User: An exposed phenylalanine, on a loop leading into a short helix, marks this site on a DUF3558 domain-containing protein from Streptomyces.

The target sequence is: MMTGTPGKRSAVSVRGAALLAAALISLPGCSDQKTFEVSELCGTKADPALVAPFLPEGEELKVDDSLTEPGQPRCKVYVDGTLHLYLRGDIVEADFDPLKATERSMRRLGHPAPADIGDGATVADHGAMTVRACTYQGEKRQYVLDLDGVDRPQDTAERRRALEEFLRSQLPVAMEAEGCRP

The starting design, a 63-residue minibinder, is: QDDREEFEELVEFIEERFENNKEAQDFLEDVKEYLKENKSKGESVSSSKYKFIFNQLLDFLII

How do they meet?

Reply: All structures here, and all verdicts on binding, are computed rather than measured. The binder docks through helix 3. Its Phe52 sits against the target's Phe96, Asp90, Val92, Pro98, Thr102, Met129 and Val144. Binder residues Lys49, Ile53 and Phe60 rest on the target's Phe96, Ala101 and Arg108 respectively, and binder Asp59 forms a salt bridge with target Arg88.

User: Take S48I, Q56L and I63D. In helix 3, Ser48 grazes the target's Val92, Glu93 and Arg141, and Gln56 its Arg88, Thr102, Met129 and Asp146. The binder's terminal Ile63 has no stable contact. Does binding drop?

Reply: Yes, predicted binding drops, and the starting design stays. No reliable pose emerges, so there are no new contacts to show which edit is responsible.

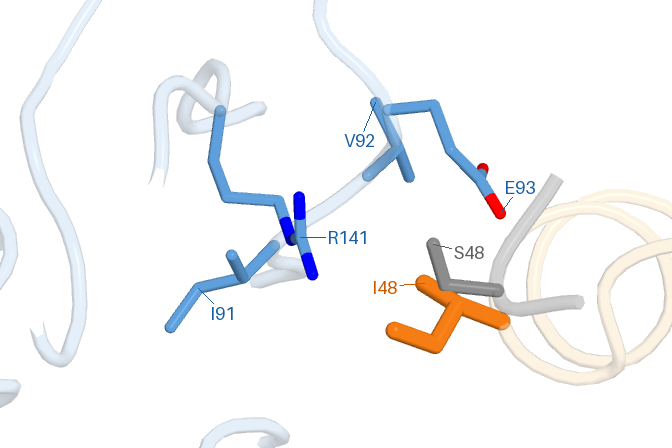
S48I near target Val92, Glu93 and Arg141, with the old side chain gray, the new one orange and target residues blue. Throughout, dashed lines are the polar contacts of just the one model drawn; a bond that most other predictions lack is treated as absent in the text.

User: What happens with D59E and I63E, which lengthen the acid paired with target Arg88 and add a charge at the free end?

Reply: Predicted binding improves, making this the best design so far. Glu59 keeps the salt bridge and also leans on target Tyr86 with a hydrogen bond. Glu63 lies near target Asp148, a like charge. Elsewhere, binder Lys49 gains a backbone hydrogen bond to target Glu93 and a salt bridge with Asp95. The added polar contacts may explain the gain, though neither edit is isolated.

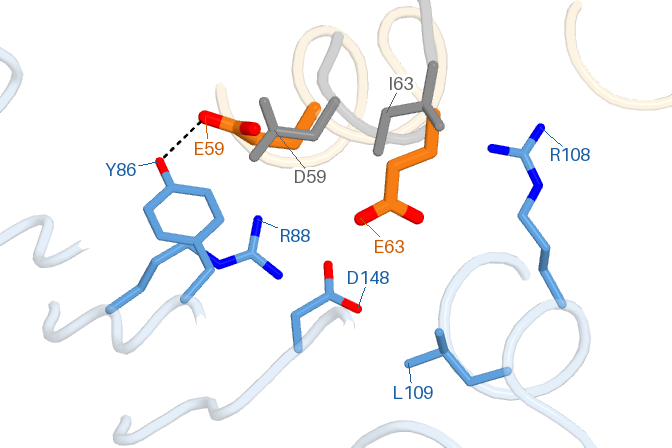
D59E and I63E beside target Tyr86, Arg88 and Asp148.

User: Do D30E and E59Y improve affinity? Asp30, in helix 2, pairs with target Arg104, while Glu59 holds target Tyr86 and Arg88.

Reply: No, computed affinity drops, and neither edit is kept. Glu30 only brushes Arg104, and Tyr59 lies against target Tyr86, Arg88 and Asp148 with no charge to offer. Losing both salt bridges is a plausible cause.

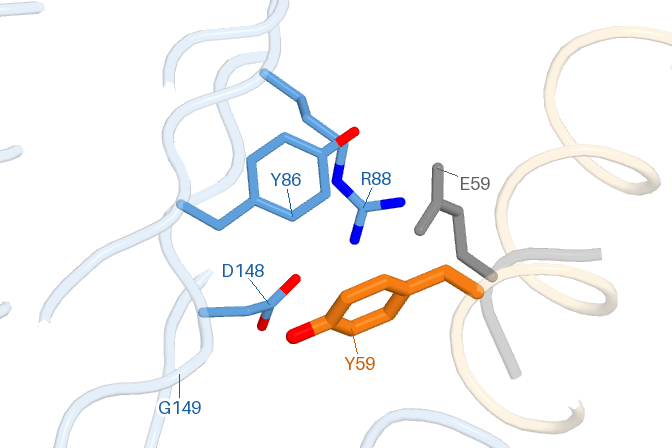
E59Y among target Tyr86, Arg88 and Asp148.

User: Where does D30E with F52Y and E63K land relative to the best design so far? Asp30 pairs with target Arg104, Phe52 fills the patch around target Val92 and Phe96, and Glu63 sits near target Asp148.

Reply: Far below it in the predictions, with no dependable pose. A tyrosine hydroxyl may be hard to bury in that largely nonpolar patch, but the other edits could share the blame.

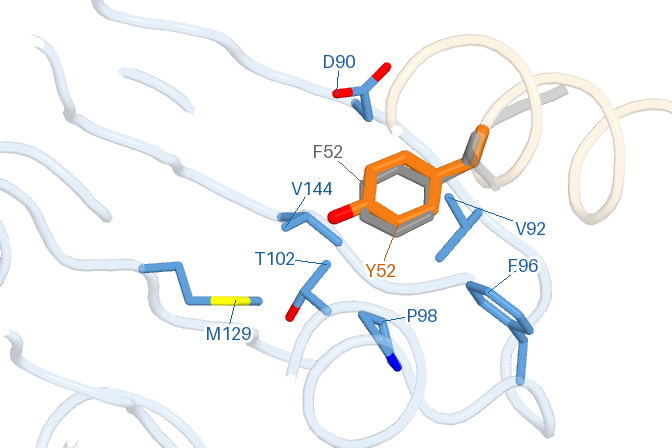
F52Y with target Asp90, Val92, Phe96 and Met129.

User: Has binding improved with E23D, S47A and F60Q? Glu23, in helix 2, pairs with target Arg108. In helix 3, Ser47 skims target Glu93, while Phe60 lies on target Arg104, Ser105 and Arg108, with a backbone hydrogen bond to the last.

Reply: No, modelled binding has declined, so these edits are dropped. The pose is uncertain, but shortening the acid and removing the ring may both weaken the hold on Arg108.

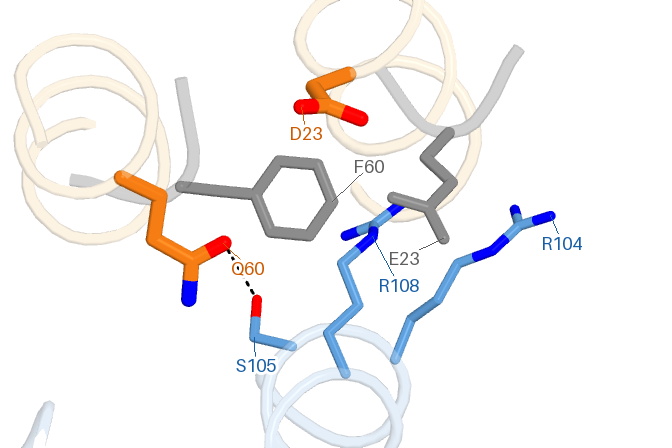
F60Q and E23D near target Arg104, Ser105 and Arg108.

User: Would E59D and I62D tighten or loosen the grip? Glu59 engages target Tyr86 and Arg88, and Ile62, at the end of helix 3, has no steady partner.

Reply: Tighten it greatly, by prediction, and this becomes the best design so far. Asp59 gives up Tyr86 but bridges both Arg88 and Arg108 on the target, despite nearby Asp148. Asp62 makes no lasting contact, while binder Asp26 gains a salt bridge with target Arg107. The new charge pairing may suit this arginine-rich surface, but the credit can't be divided between the edits.

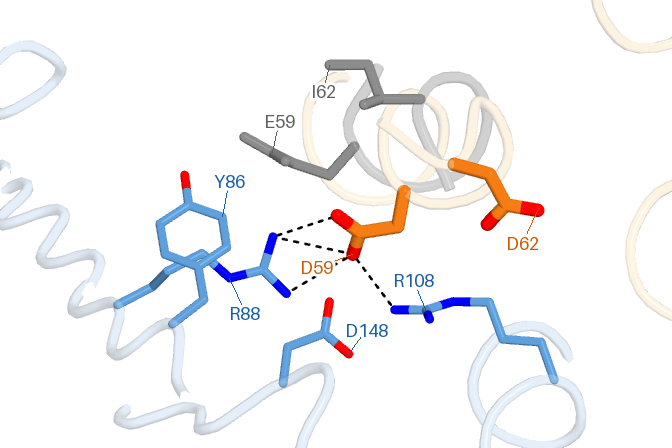
E59D and I62D with target Tyr86, Arg88, Arg108 and Asp148.

User: Judge K49Q with K51M, both in helix 3. Lys49 touches target Phe96 and Glu93, with a backbone hydrogen bond to the latter, and Lys51 just reaches target Gln72. Does binding drop?

Reply: Yes, predicted binding drops sharply. The variant finds no convincing pose. Disturbing the contact with the target's loop may matter, but so may losing Lys51.

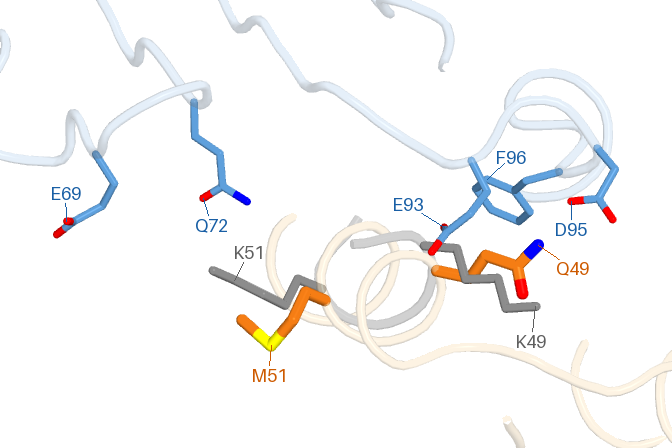
K49Q and K51M near target Gln72, Glu93 and Phe96.

User: What happens when K49Q, at that same loop contact, comes with E29Q? Glu29, in helix 2, forms a salt bridge with target Arg104.

Reply: Binding is expected to deteriorate badly, again without a trustworthy pose. A neutral Gln29 cannot keep that salt bridge, which may contribute. K49Q is common to both losses, though alone in neither.

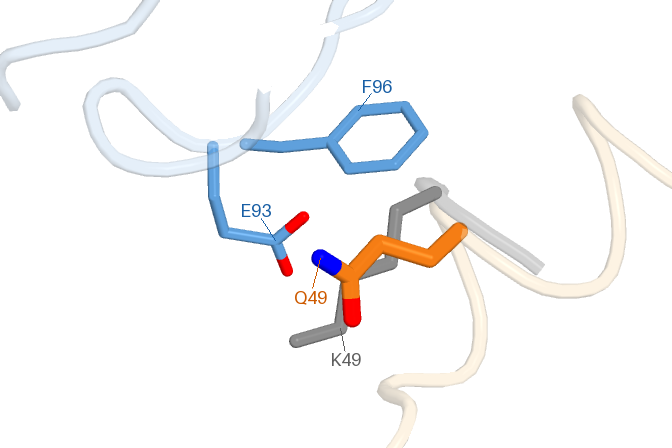
K49Q beside target Glu93 and Phe96.

User: Do E9K, Q56R and E63M improve affinity? Gln56 rests on target Thr102. Neither Glu9, in helix 1, nor Glu63 now contacts the target steadily.

Reply: No, computed affinity falls a long way. The pose shifts, and Arg56 forms salt bridges with target Asp90 and Asp146 while sitting close to the target's positive Arg74 and Arg88. Binder Asp26 loses its bonds to target Arg104. In this variant, repulsion and lost contacts may outweigh the new pairs.

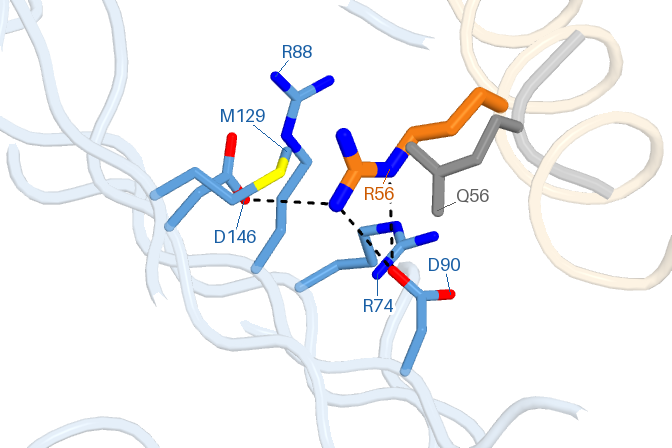
Q56R among target Arg74, Arg88, Asp90 and Asp146, with the old binder laid onto the new pose.

User: Where does the K49Y, D59T and F60T variant land? On the target, the old lysine touches Glu93 and Phe96, the aspartate bridges Arg88 and Arg108, and the phenylalanine covers Ser105 and Arg108.

Reply: Far below the best design so far, as modelled. The binder shifts, putting Tyr49 on target Ala101. Thr59 hydrogen-bonds to target Arg74 and, through backbone, to Tyr86, while Thr60 touches Tyr86 and hydrogen-bonds to Arg88. These small neutral side chains probably compensate poorly for two salt bridges and an aromatic ring.

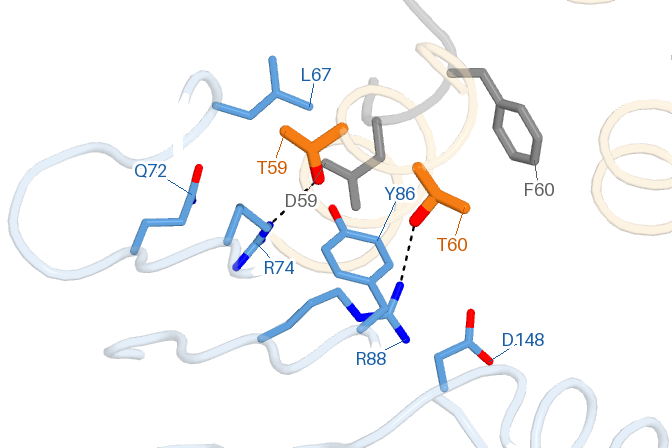
D59T and F60T near target Arg74, Tyr86 and Arg88, with the old binder overlaid on the new pose.

User: Has binding improved with I53L and Q56R? Ile53 leans on target Phe96, and Gln56 on target Thr102.

Reply: No, predicted binding has declined steeply. In a shifted pose, Leu53 has no stable contact, and Arg56 again pairs with target Asp90 and Asp146 beside Arg74 and Arg88. Binder Asp26 trades target Arg104 for Arg108. The new pairs apparently don't repay the rearrangement here.

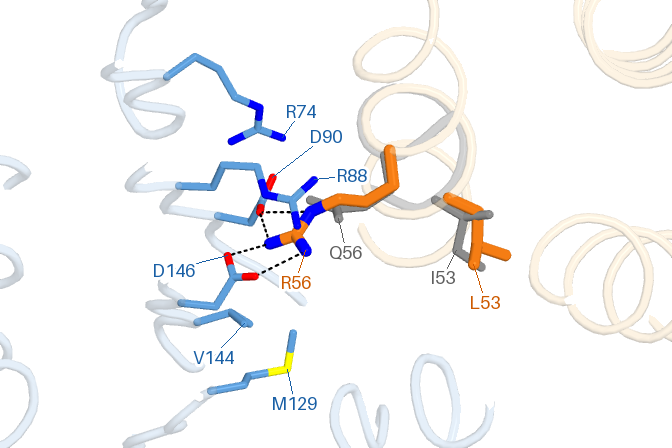
Q56R and I53L with target Arg88, Asp90 and Asp146, the old binder superimposed on the new pose.

User: Would K49Q with D59E tighten or loosen the grip? Lys49 still meets target Glu93 and Phe96, and Asp59 target Arg88 and Arg108.

Reply: Loosen it considerably, the prediction says. No clear pose forms. The longer acid might fit less well between the two arginines, but its effect can't be separated from that of K49Q.

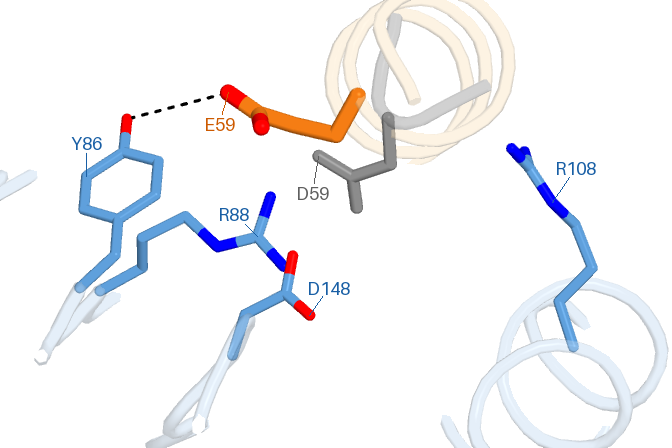
D59E near target Tyr86, Arg88 and Arg108.

User: Judge D59E with E9K instead. Asp59 holds those two arginines, and Glu9 has no steady target contact. Does binding drop?

Reply: Yes, computed binding drops heavily. Glu59 keeps target Arg88 and hydrogen-bonds to Tyr86 but loses Arg108, and binder Asp26 loses target Arg107. Lys9 stays clear of the target, which points toward position 59, although a charge reversal could affect the fold or act at a distance. The earlier gain with Glu59 may have depended on I63E or on that background.

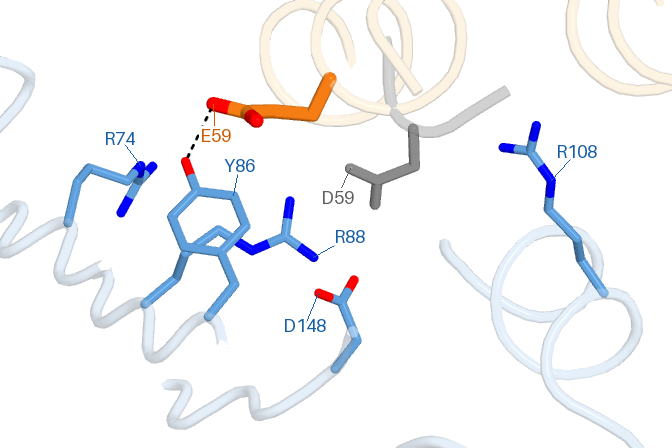
D59E with target Arg74, Tyr86, Arg88 and Arg108.

User: What happens when the binder carries K49Q, I53L and Q56R? Lys49 contacts target Glu93 and Phe96, Ile53 also meets Phe96, and Gln56 touches target Thr102.

Reply: Predicted binding improves, and all three edits enter the best design so far. The pose shifts, with Gln49 on Phe96 and Leu53 lacking a steady contact. Arg56 bridges target Asp90 and Asp146, still near Arg74 and Arg88, and binder Asp26 and Glu29 both pair with target Arg108.

Only K49Q separates this from the much poorer I53L and Q56R variant, so it helps here despite appearing in three earlier losses. Perhaps glutamine lets the binder settle into the pose that accompanies Arg56, though the contacts don't establish why.

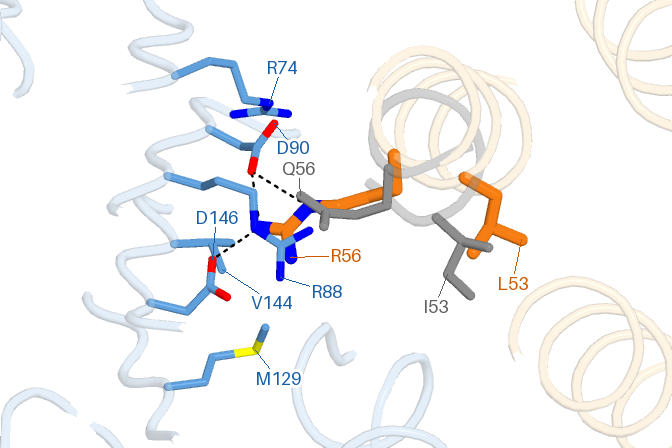
Q56R and I53L with target Arg74, Arg88, Asp90 and Asp146, the old binder laid onto the new pose.

User: Where does E9K with D59E land on this background? Glu9 remains without a partner, while Asp59 now bridges target Arg74 and Arg88 and hydrogen-bonds to Tyr86.

Reply: Far below the best design so far in predicted binding. Glu59 still touches Tyr86 and pairs with Arg88, but loses the hydrogen bond and Arg74. Binder Ser46 and Ser48 also lose their hydrogen bonds to target Asp95. The extra methylene may push helix 3 out of place, though Lys9, again without a contact, can't be ruled out.

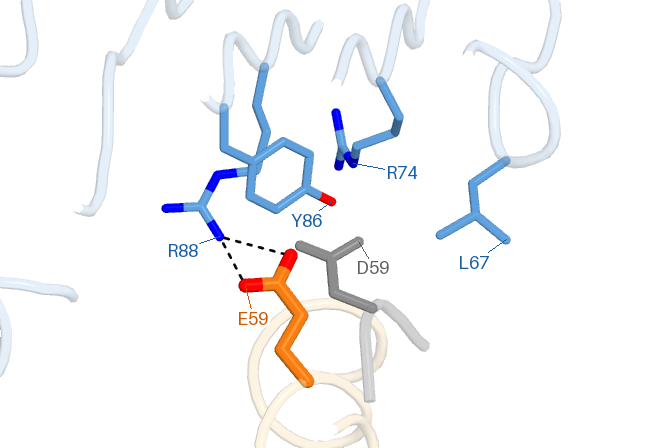
D59E beside target Leu67, Arg74, Tyr86 and Arg88.

User: Which design is best overall?

Reply: The one carrying K49Q, I53L, Q56R, I62D and I63E. It is predicted to bind far better than the start, with a confidently modelled interface.

Its sequence is: QDDREEFEELVEFIEERFENNKEAQDFLEDVKEYLKENKSKGESVSSSQYKFLFNRLLDFLDE

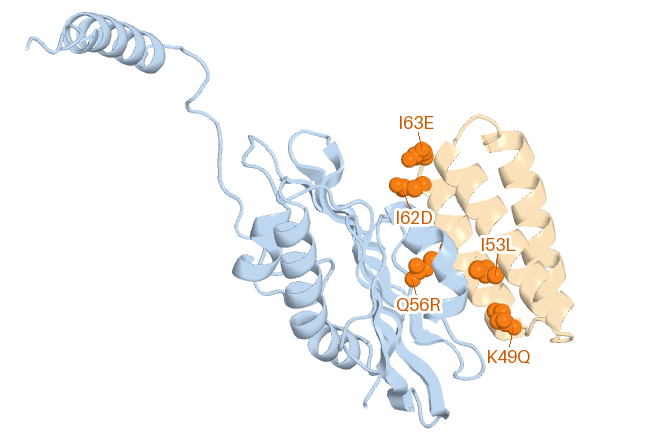
The final complex, with the target pale blue, the binder pale orange and side chains that differ from the start as orange spheres.

User: What does this target want from a binder?

Reply: The predictions favor a nonpolar anchor surrounded by well-placed charges. On helix 3, Phe52 covers the target's Val92, Phe96 and Pro98. A short acid, Asp59, reaches target Arg74, Arg88 and Tyr86, and binder Asp62 pairs with target Lys76. Binder Arg56 engages target Asp90 and Asp146, but is favored only alongside Gln49 and Leu53. The binder's small polar Ser46 and Ser48 hydrogen-bond to target Asp95.

On helix 2, the favored design presents acids to the target's basic helix, with Asp26, Glu29 and Asp30 around target Arg108, and Glu37 reaching target Lys100 and Arg104.

The predictions disfavor variants with tyrosine at binder position 52, a neutral residue at 59, glutamine or threonine at 60, glutamate at 30, or E9K with D59E. Each warning comes from combined edits, so none condemns a single residue. Positions 49 and 56 are best chosen together, since every variant that changes one without the other is predicted to bind worse.